# A nanobody against a DUF4183 domain-containing protein

The target was a DUF4183 domain-containing protein from Bacillales, possibly one domain of a longer chain: MPIIHRYFYIVTADLDLTNGVTLPATLFWNDNADNITEFTLFSPNGYVNLYINAVMQEGGIYTITPAALTIVPYNATLYRGTPIIIESLGFMTN

The starting binder was a nanobody, with residues counted sequentially along the chain as shown: QVQLQESGGGLVQPGGSLRLSCAASGTPSYLPFMGWYRQAPGKERELVASIFLDIYPSYAESVEGRFTISRDNVKNTLYLQMNSLKPEDTAMYYCRDVETNSWGQGTQVTVSS

The predicted pose of the binder on its target:
Amino acid sequence: MPIIHRYFYIVTADLDLTNGVTLPATLFWNDNADNITEFTLFSPNGYVNLYINAVMQEGGIYTITPAALTIVPYNATLYRGTPIIIESLGFMTN
Amino acid sequence: QVQLQESGGGLVQPGGSLRLSCAASGTPSYLPFMGWYRQAPGKERELVASIFLDIYPSYAESVEGRFTISRDNVKNTLYLQMNSLKPEDTAMYYCRDVETNSWGQGTQVTVSS
Repeated sequence: MPIIHRYFYIVTADLDLTNGVTLPATLFWNDNADNITEFTLFSPNGYVNLYINAVMQEGGIYTITPAALTIVPYNATLYRGTPIIIESLGFMTN
Repeated sequence: QVQLQESGGGLVQPGGSLRLSCAASGTPSYLPFMGWYRQAPGKERELVASIFLDIYPSYAESVEGRFTISRDNVKNTLYLQMNSLKPEDTAMYYCRDVETNSWGQGTQVTVSS
């Protein structure tokens, strides 16, 4: 059975992605409505999905560590109010 | 400053239903992340349900399938529909805005035969 953690953030000021952006985990809230300090990741036995405001994101446009989400340079702006959702999925192994 | 006011609490028999409301004021914009908490006498306050935007609810295991969180963005009001109520649900219920950590005054729910 998969283990699923969701993390939520609302962009607080317009973010120009021309040179990429790094969003620390401390900006996010979890499903318990608690602000977090690190993302829980399940590598190598898991994966991550990133959702930005109704726009599905390919895996090649971002990286994630326990400390931060990094979005690669991209010709776009993330406007204030844009929701960002991270879904971290893991599988129990022996 | 965000101001939150709960209503809809009361006395209800086991198996009954109540709908709690939380009116938000003091802000021109809608509040994207809100939740309902409860505190029974002698216990710590616990999360009952939260909702991110209008479409990502989360529930405590003890209420899943019985309670439904929702909201009305036009009225800037958060709701908690509580069905199949049990004596264990007796508590003071609080509304919270997650981003500002603002709390209402609470509304009492008592489930008693």

Structures and outcomes alike were computed, not measured: each effect came from comparing how a structure prediction model rated the interfaces, and whether any of these designs really binds is unknown.

## Second and third loops

The first step put arginine in place of Ser58, in the binder's second loop (CDR2). The mutation and its predicted consequence for complex formation with the target: a loss. The parent sequence stayed as it was. The model could not place the binder reliably on the target, either before or after the change, so there were no trustworthy contacts to compare. The contacts therefore leave this loss unexplained.

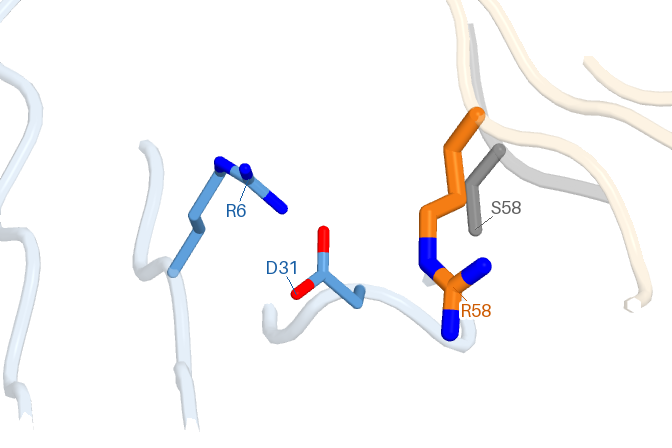
Close-up of arginine in place of Ser58, with the old side chain in gray, the new one in orange and the target's Arg6 and Asp31 in blue. In every panel, a dashed line is a polar contact in that particular model; a bond that most other predictions lack is treated as absent in the text.

Next came leucine in place of Glu99, in the binder's third loop (CDR3). The sequence containing this mutation was predicted to bind the target more tightly, and it became the parent sequence. Glu99 had no dependable position against the target. Leu99 did: it packed against the target's Ile10 and Trp29. A likely reason is that a greasy side chain suits those two hydrophobic neighbors better than a charged one.

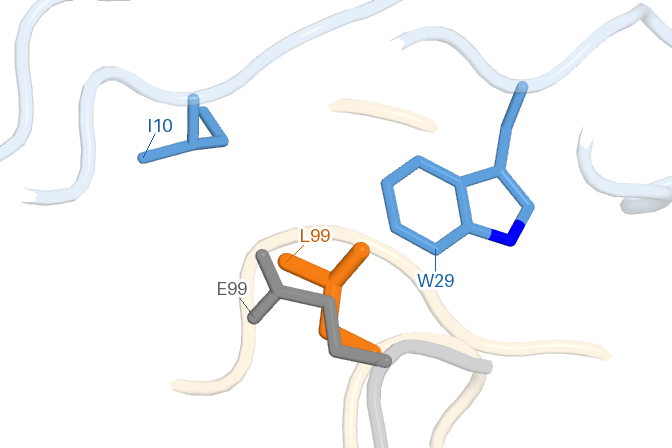
Close-up of leucine in place of Glu99, with the target's Ile10 and Trp29.

## First loop, with the second

This step carried two mutations: leucine in place of Phe33, in the binder's first loop (CDR1), and threonine in place of Ser58. With both introduced, binding to the target was predicted to weaken, and by a large margin. The parent sequence was kept. In it, Phe33 packed against the target's Phe8, Trp29 and Ala33, while the side chain of Ser58 hydrogen-bonded to the backbone of the target's Asp31. In the variant, neither contact could be placed with confidence. Losing the aromatic ring of Phe33 may have hurt, but the pair was tested together, so the blame can't be divided.

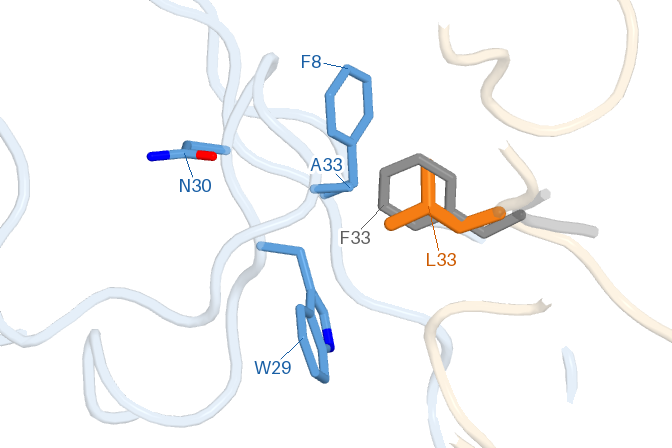
Close-up of leucine in place of Phe33, with the target's Phe8, Trp29, Asn30 and Ala33.

Staying in the first loop, the following step placed isoleucine in place of the binder's Leu31. The mutation and its predicted consequence for complex formation: no difference. The parent sequence did not change. Neither side chain made a steady contact with the target, and the two are equally greasy and equal in size, which probably accounts for the flat result.

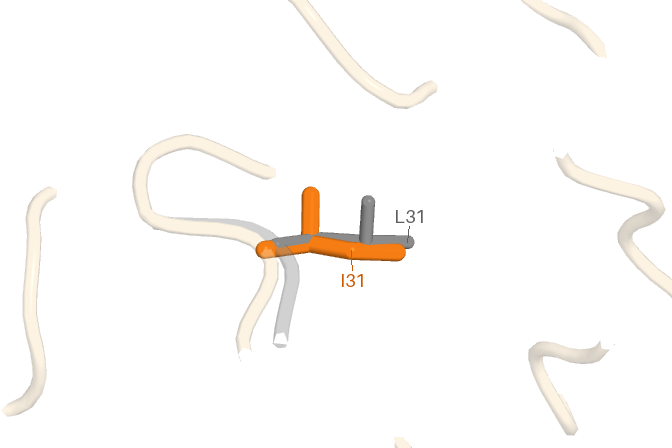
Close-up of isoleucine in place of Leu31, where no target residue is close enough to be drawn.

## Second loop, with a visit to the third

Here two mutations in the second loop came together: phenylalanine in place of Leu53 and glutamate in place of Ser58. The sequence containing both was predicted to bind the target far more loosely, so the parent sequence stood. There, Leu53 had packed against the target's Pro83, and Ser58 had hydrogen-bonded to the backbone of Asp31. The variant gave no reliable placement for either. One plausible cause is charge, since Glu58 would bring a negative group toward the target's negative Asp31. The larger ring at position 53 may have mattered too, and this step can't tell them apart.

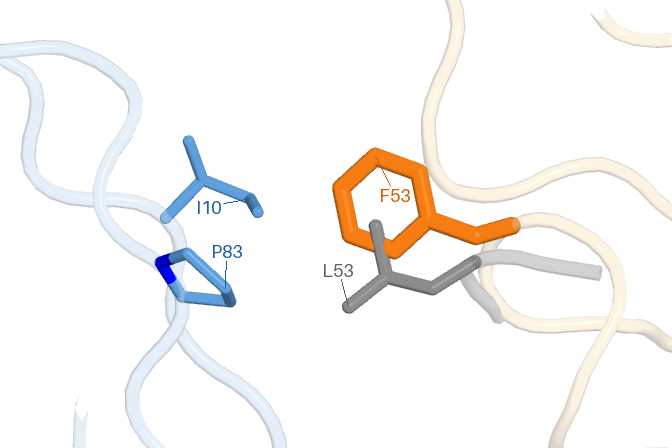
Close-up of phenylalanine in place of Leu53, laid onto the earlier design's pose, with the target's Ile10 and Pro83.

Another pair followed: glutamate in place of Asp54 and isoleucine in place of Pro57. With these introduced, binding to the target was predicted to stay about the same, and the parent sequence was retained. Residue 54 had no steady contact with the target in either version. Residue 57 held the target's Arg6 through its own backbone, before and after. A bond made by the backbone can survive a change of side chain, which probably explains the tie.

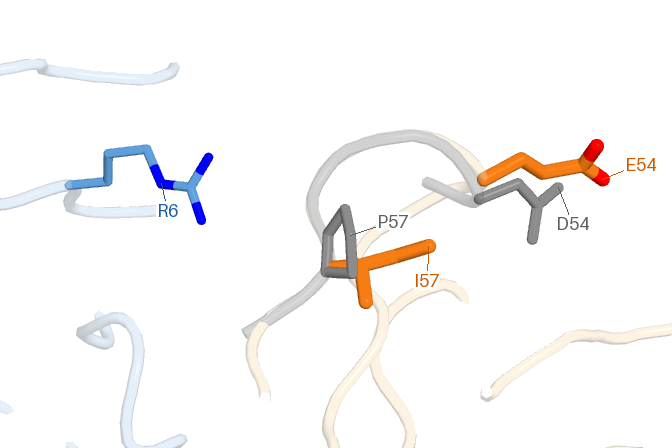
Close-up of isoleucine in place of Pro57 and glutamate in place of Asp54, with the target's Arg6.

Now tryptophan in place of the binder's Phe52, and its predicted consequence for complex formation: a loss. The parent sequence carried on unchanged. Phe52 had packed against four target residues, Phe8, Ile10, Pro83 and Ile85, a thoroughly hydrophobic patch. Trp52 is just as aromatic, yet the model no longer settled on a confident arrangement. Tryptophan is bulkier, and it was perhaps simply too big for the space.

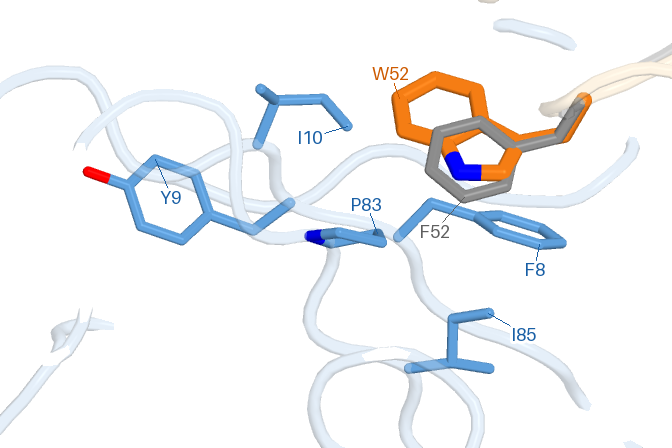
Close-up of tryptophan in place of Phe52, with the target's Phe8, Tyr9, Ile10, Pro83 and Ile85.

The same position came up again, this time with a partner in the third loop: tyrosine in place of Phe52 and histidine in place of Arg96. The sequence containing both was predicted to bind the target much more loosely, and it was set aside. Phe52 had its four hydrophobic neighbors, and the side chain of Arg96 had hydrogen-bonded to the backbone of the target's Ala33. Both contacts lost their reliable placement. Tyrosine adds a polar hydroxyl to a ring surrounded by greasy residues, which may have cost something, but the shorter histidine could equally be responsible.

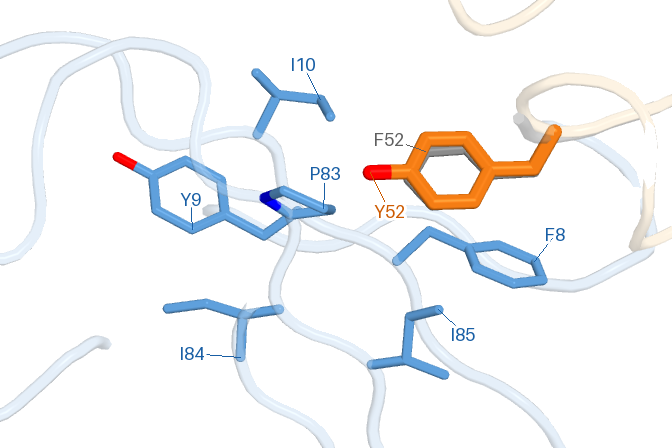
Close-up of tyrosine in place of Phe52, laid onto the earlier design's pose, with the target's Phe8, Tyr9, Ile10, Pro83, Ile84 and Ile85.

Isoleucine in place of Phe52 was a mutation on its own. With it introduced, binding to the target was predicted to weaken severely, and the parent sequence remained. Isoleucine is hydrophobic, as the patch of Phe8, Ile10, Pro83 and Ile85 would seem to ask, yet the packing seen with Phe52 could no longer be modelled with confidence. The likely lesson is that grease alone was not enough, and that the broad, flat ring mattered.

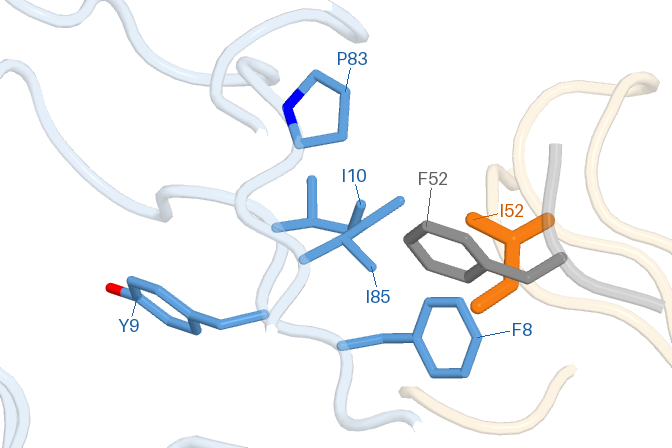
Close-up of isoleucine in place of Phe52, with the target's Phe8, Tyr9, Ile10, Pro83 and Ile85.

Positions 54 and 57 then returned, with glutamate in place of Asp54 and lysine in place of Pro57. The pair and its predicted consequence for complex formation: a gain. This became the new parent sequence. The contacts don't explain it. Residue 54 still touched nothing steadily, residue 57 still held Arg6 through its backbone, and Leu99 even lost its packing on the target's Ile10. The useful comparison is with the earlier pair, where the same glutamate came with isoleucine and made no difference. That points to lysine as the better partner, though lysine was never tried alone.

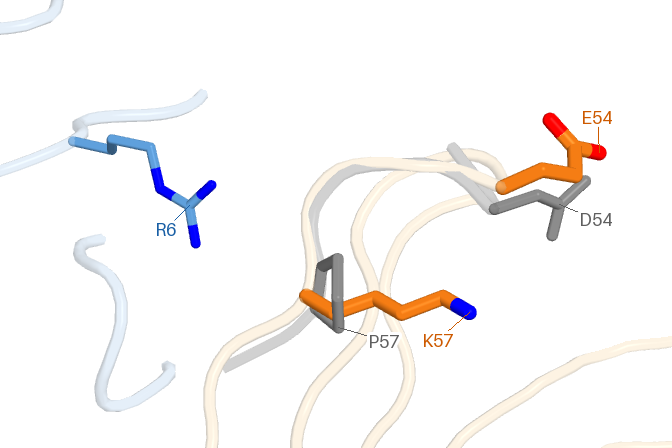
Close-up of lysine in place of Pro57 and glutamate in place of Asp54, with the target's Arg6.

## Second and third loops again

Two mutations shared this step: asparagine in place of Ser58 and glycine in place of Leu99. The sequence containing them was predicted to bind the target far more loosely, and the parent sequence was kept. In that parent, Ser58 made only light contact with Arg6 and Asp31, while Leu99 packed against Trp29. Afterward neither position could be placed with confidence. Glycine has no side chain to pack with, so its arrival probably hurt, but the asparagine may have contributed.

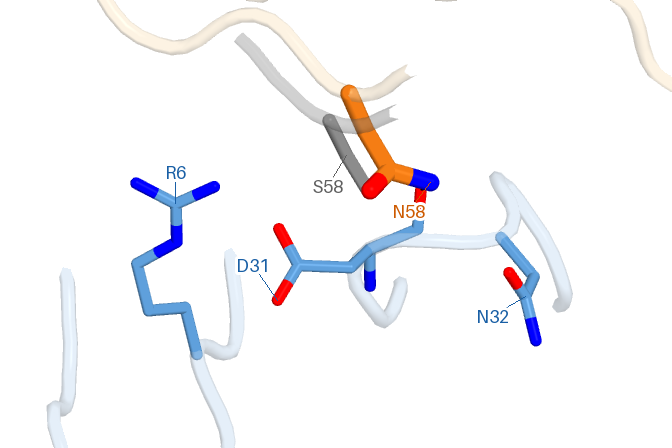
Close-up of asparagine in place of Ser58, with the target's Arg6, Asp31 and Asn32.

With lysine introduced in place of Ser50, in the second loop, binding to the target was predicted to weaken greatly. The parent sequence stood. The small side chain of Ser50 had hydrogen-bonded to the backbone of the target's Asp31, and with Lys50 no dependable contact remained. Lysine's positive charge might have been expected to welcome Asp31, so its much greater length is the likelier problem.

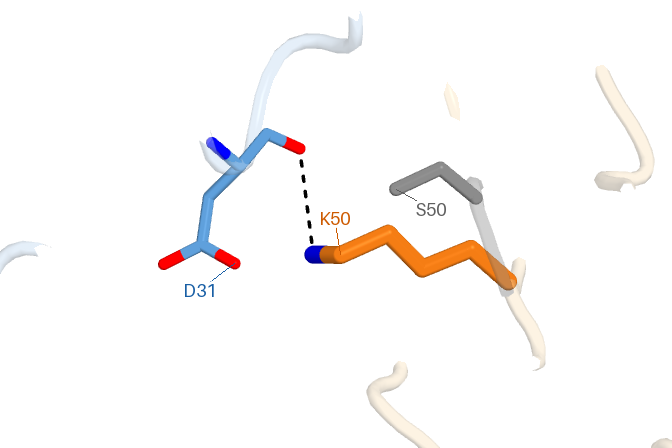
Close-up of lysine in place of Ser50, with the target's Asp31.

Serine in place of Ile55, in the second loop, was joined by aspartate in place of Asn101, in the third. Together, their predicted consequence for complex formation was a gain, and the pair entered the parent sequence. Neither residue steadily touched the target, before or after. What did change was Leu99, which packed against Ile10 again as well as Trp29. That recovered contact may be part of the improvement, but nothing shows which mutation brought it back.

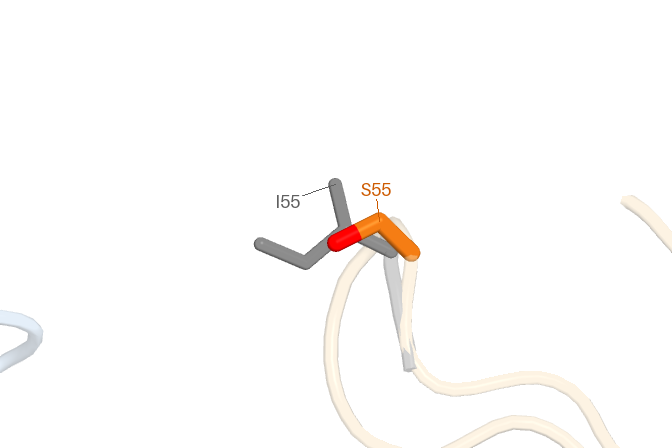
Close-up of serine in place of Ile55, where no target residue is close enough to be drawn.

The sequence containing isoleucine in place of Leu53 was predicted to bind the target with about the same tightness. The parent sequence was left alone. Leu53 had packed against the target's Pro83, and Ile53 did the same. The two side chains are equally large and equally hydrophobic, so it is reasonable that one could stand in for the other.

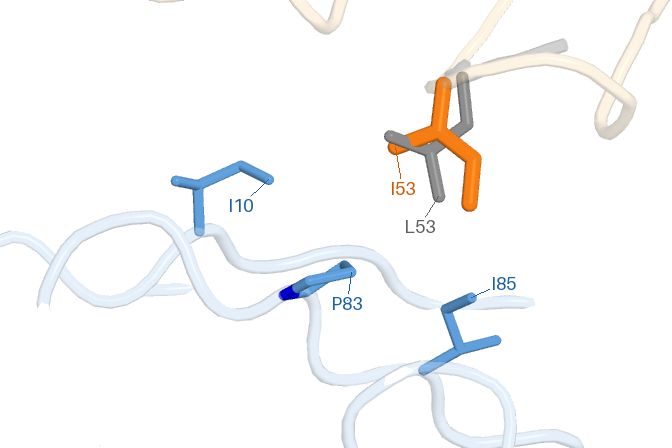
Close-up of isoleucine in place of Leu53, with the target's Ile10, Pro83 and Ile85.

Aspartate in place of Ser58 was tested by itself. With that mutation introduced, binding to the target was predicted to weaken drastically, and the parent sequence held. Ser58 had hydrogen-bonded to the backbone of Asp31 and packed against it. Asp58 still sat against Asp31, but the hydrogen bond was gone and two negative charges now lay close together. Their repulsion is the probable cause.

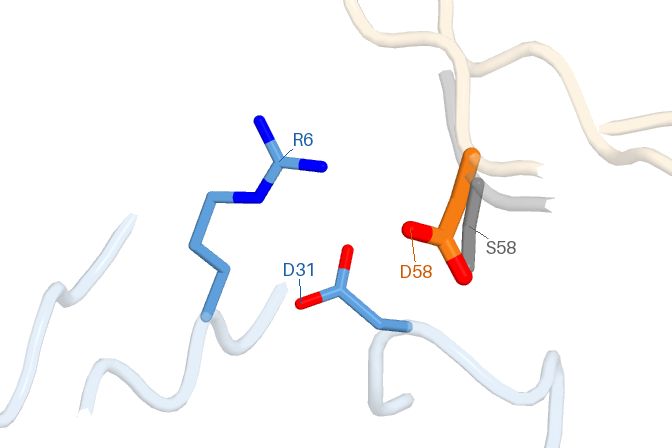
Close-up of aspartate in place of Ser58, with the target's Arg6 and Asp31.

Arginine in place of Ser50 came with glycine in place of Phe52. The pair and its predicted consequence for complex formation: a heavy loss. The parent sequence did not move. Ser50's hydrogen bond to the backbone of Asp31 and Phe52's packing on Phe8, Ile10, Pro83 and Ile85 both lost any confident placement. Removing the whole ring at 52 would be expected to hurt, and a long arginine at 50 may have done so too.

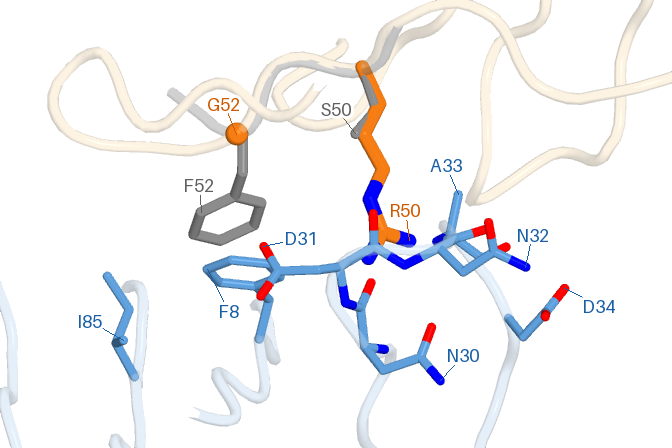
Close-up of glycine in place of Phe52 and arginine in place of Ser50, laid onto the earlier design's pose, with the target's Phe8, Asn30, Asp31, Asn32, Ala33, Asp34 and Ile85.

The sequence containing tyrosine in place of Arg96, in the third loop, was predicted to bind the target far more loosely, so the parent sequence continued. Arg96 had reached the backbone of the target's Ala33 with a side-chain hydrogen bond. Tyr96 is polar at its tip, but no reliable contact replaced that bond. Its bulky, uncharged ring was probably a poor substitute for a long, flexible arginine.

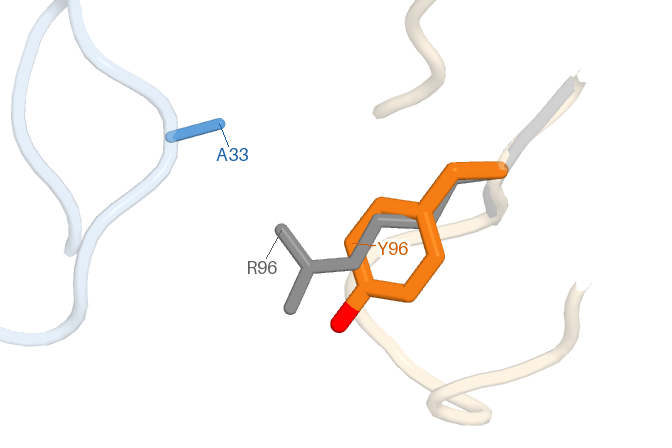
Close-up of tyrosine in place of Arg96, laid onto the earlier design's pose, with the target's Ala33.

Glycine in place of Tyr56, in the second loop, was paired with aspartate in place of Arg96. With both introduced, binding to the target was predicted to weaken very strongly, and the parent sequence was not replaced. Tyr56 had packed against the target's Arg6, Phe8 and Ile85, and Arg96 had hydrogen-bonded to the backbone of Ala33. Neither contact could be placed afterward. Glycine offers nothing to pack with, and aspartate is short and oppositely charged to arginine, so either could have done the damage.

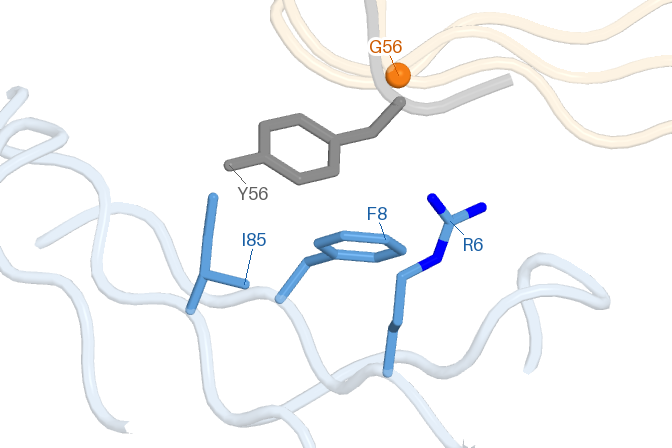
Close-up of glycine in place of Tyr56, laid onto the earlier design's pose, with the target's Arg6, Phe8 and Ile85.

The best sequence overall was therefore the parent that gained Ser55 and Asp101, which also carried Leu99, Glu54 and Lys57. It was predicted to bind far more tightly than the starting design, with moderate confidence in its modelled interface: QVQLQESGGGLVQPGGSLRLSCAASGTPSYLPFMGWYRQAPGKERELVASIFLESYKSYAESVEGRFTISRDNVKNTLYLQMNSLKPEDTAMYYCRDVLTDSWGQGTQVTVSS

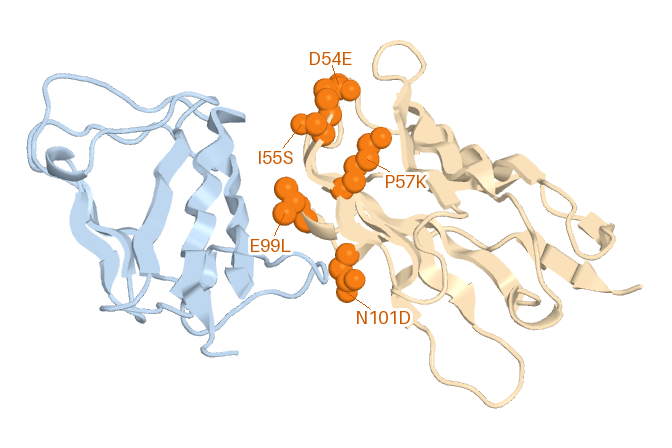
The whole final complex, with the target in pale blue, the binder in pale orange, and the side chains that differ from the start as orange spheres.

## What this target wants from a binder

The predictions favored an aromatic center in the binder's second loop. Phe52 covered the target's Phe8, Ile10, Pro83 and Ile85, and every replacement lost ground: tryptophan and isoleucine on their own, tyrosine and glycine in company. Beside it, position 53 wanted a medium-sized hydrophobic residue against Pro83, and leucine and isoleucine served equally. Tyr56 and Phe33 also packed on the target through their rings, but each was tested only alongside another mutation, so their importance is likely, not shown.

Near Asp31, the predictions favored small serines at positions 50 and 58. Lysine at 50 and aspartate at 58 failed singly. Bulk is best avoided at the first and negative charge at the second. Arginine at 58 also lost, so an opposite charge was no easy remedy.

In the third loop, Arg96 was favored for its bond to the backbone of Ala33, and tyrosine alone could not replace it. Position 99 wanted a hydrophobic side chain for Ile10 and Trp29, where leucine clearly improved on glutamate.

Away from these contacts, lysine at 57 looked better than isoleucine when glutamate sat at 54, and serine at 55 with aspartate at 101 helped as a pair. The contacts give no firm reason for either gain, so they are better treated as leads to test than as rules.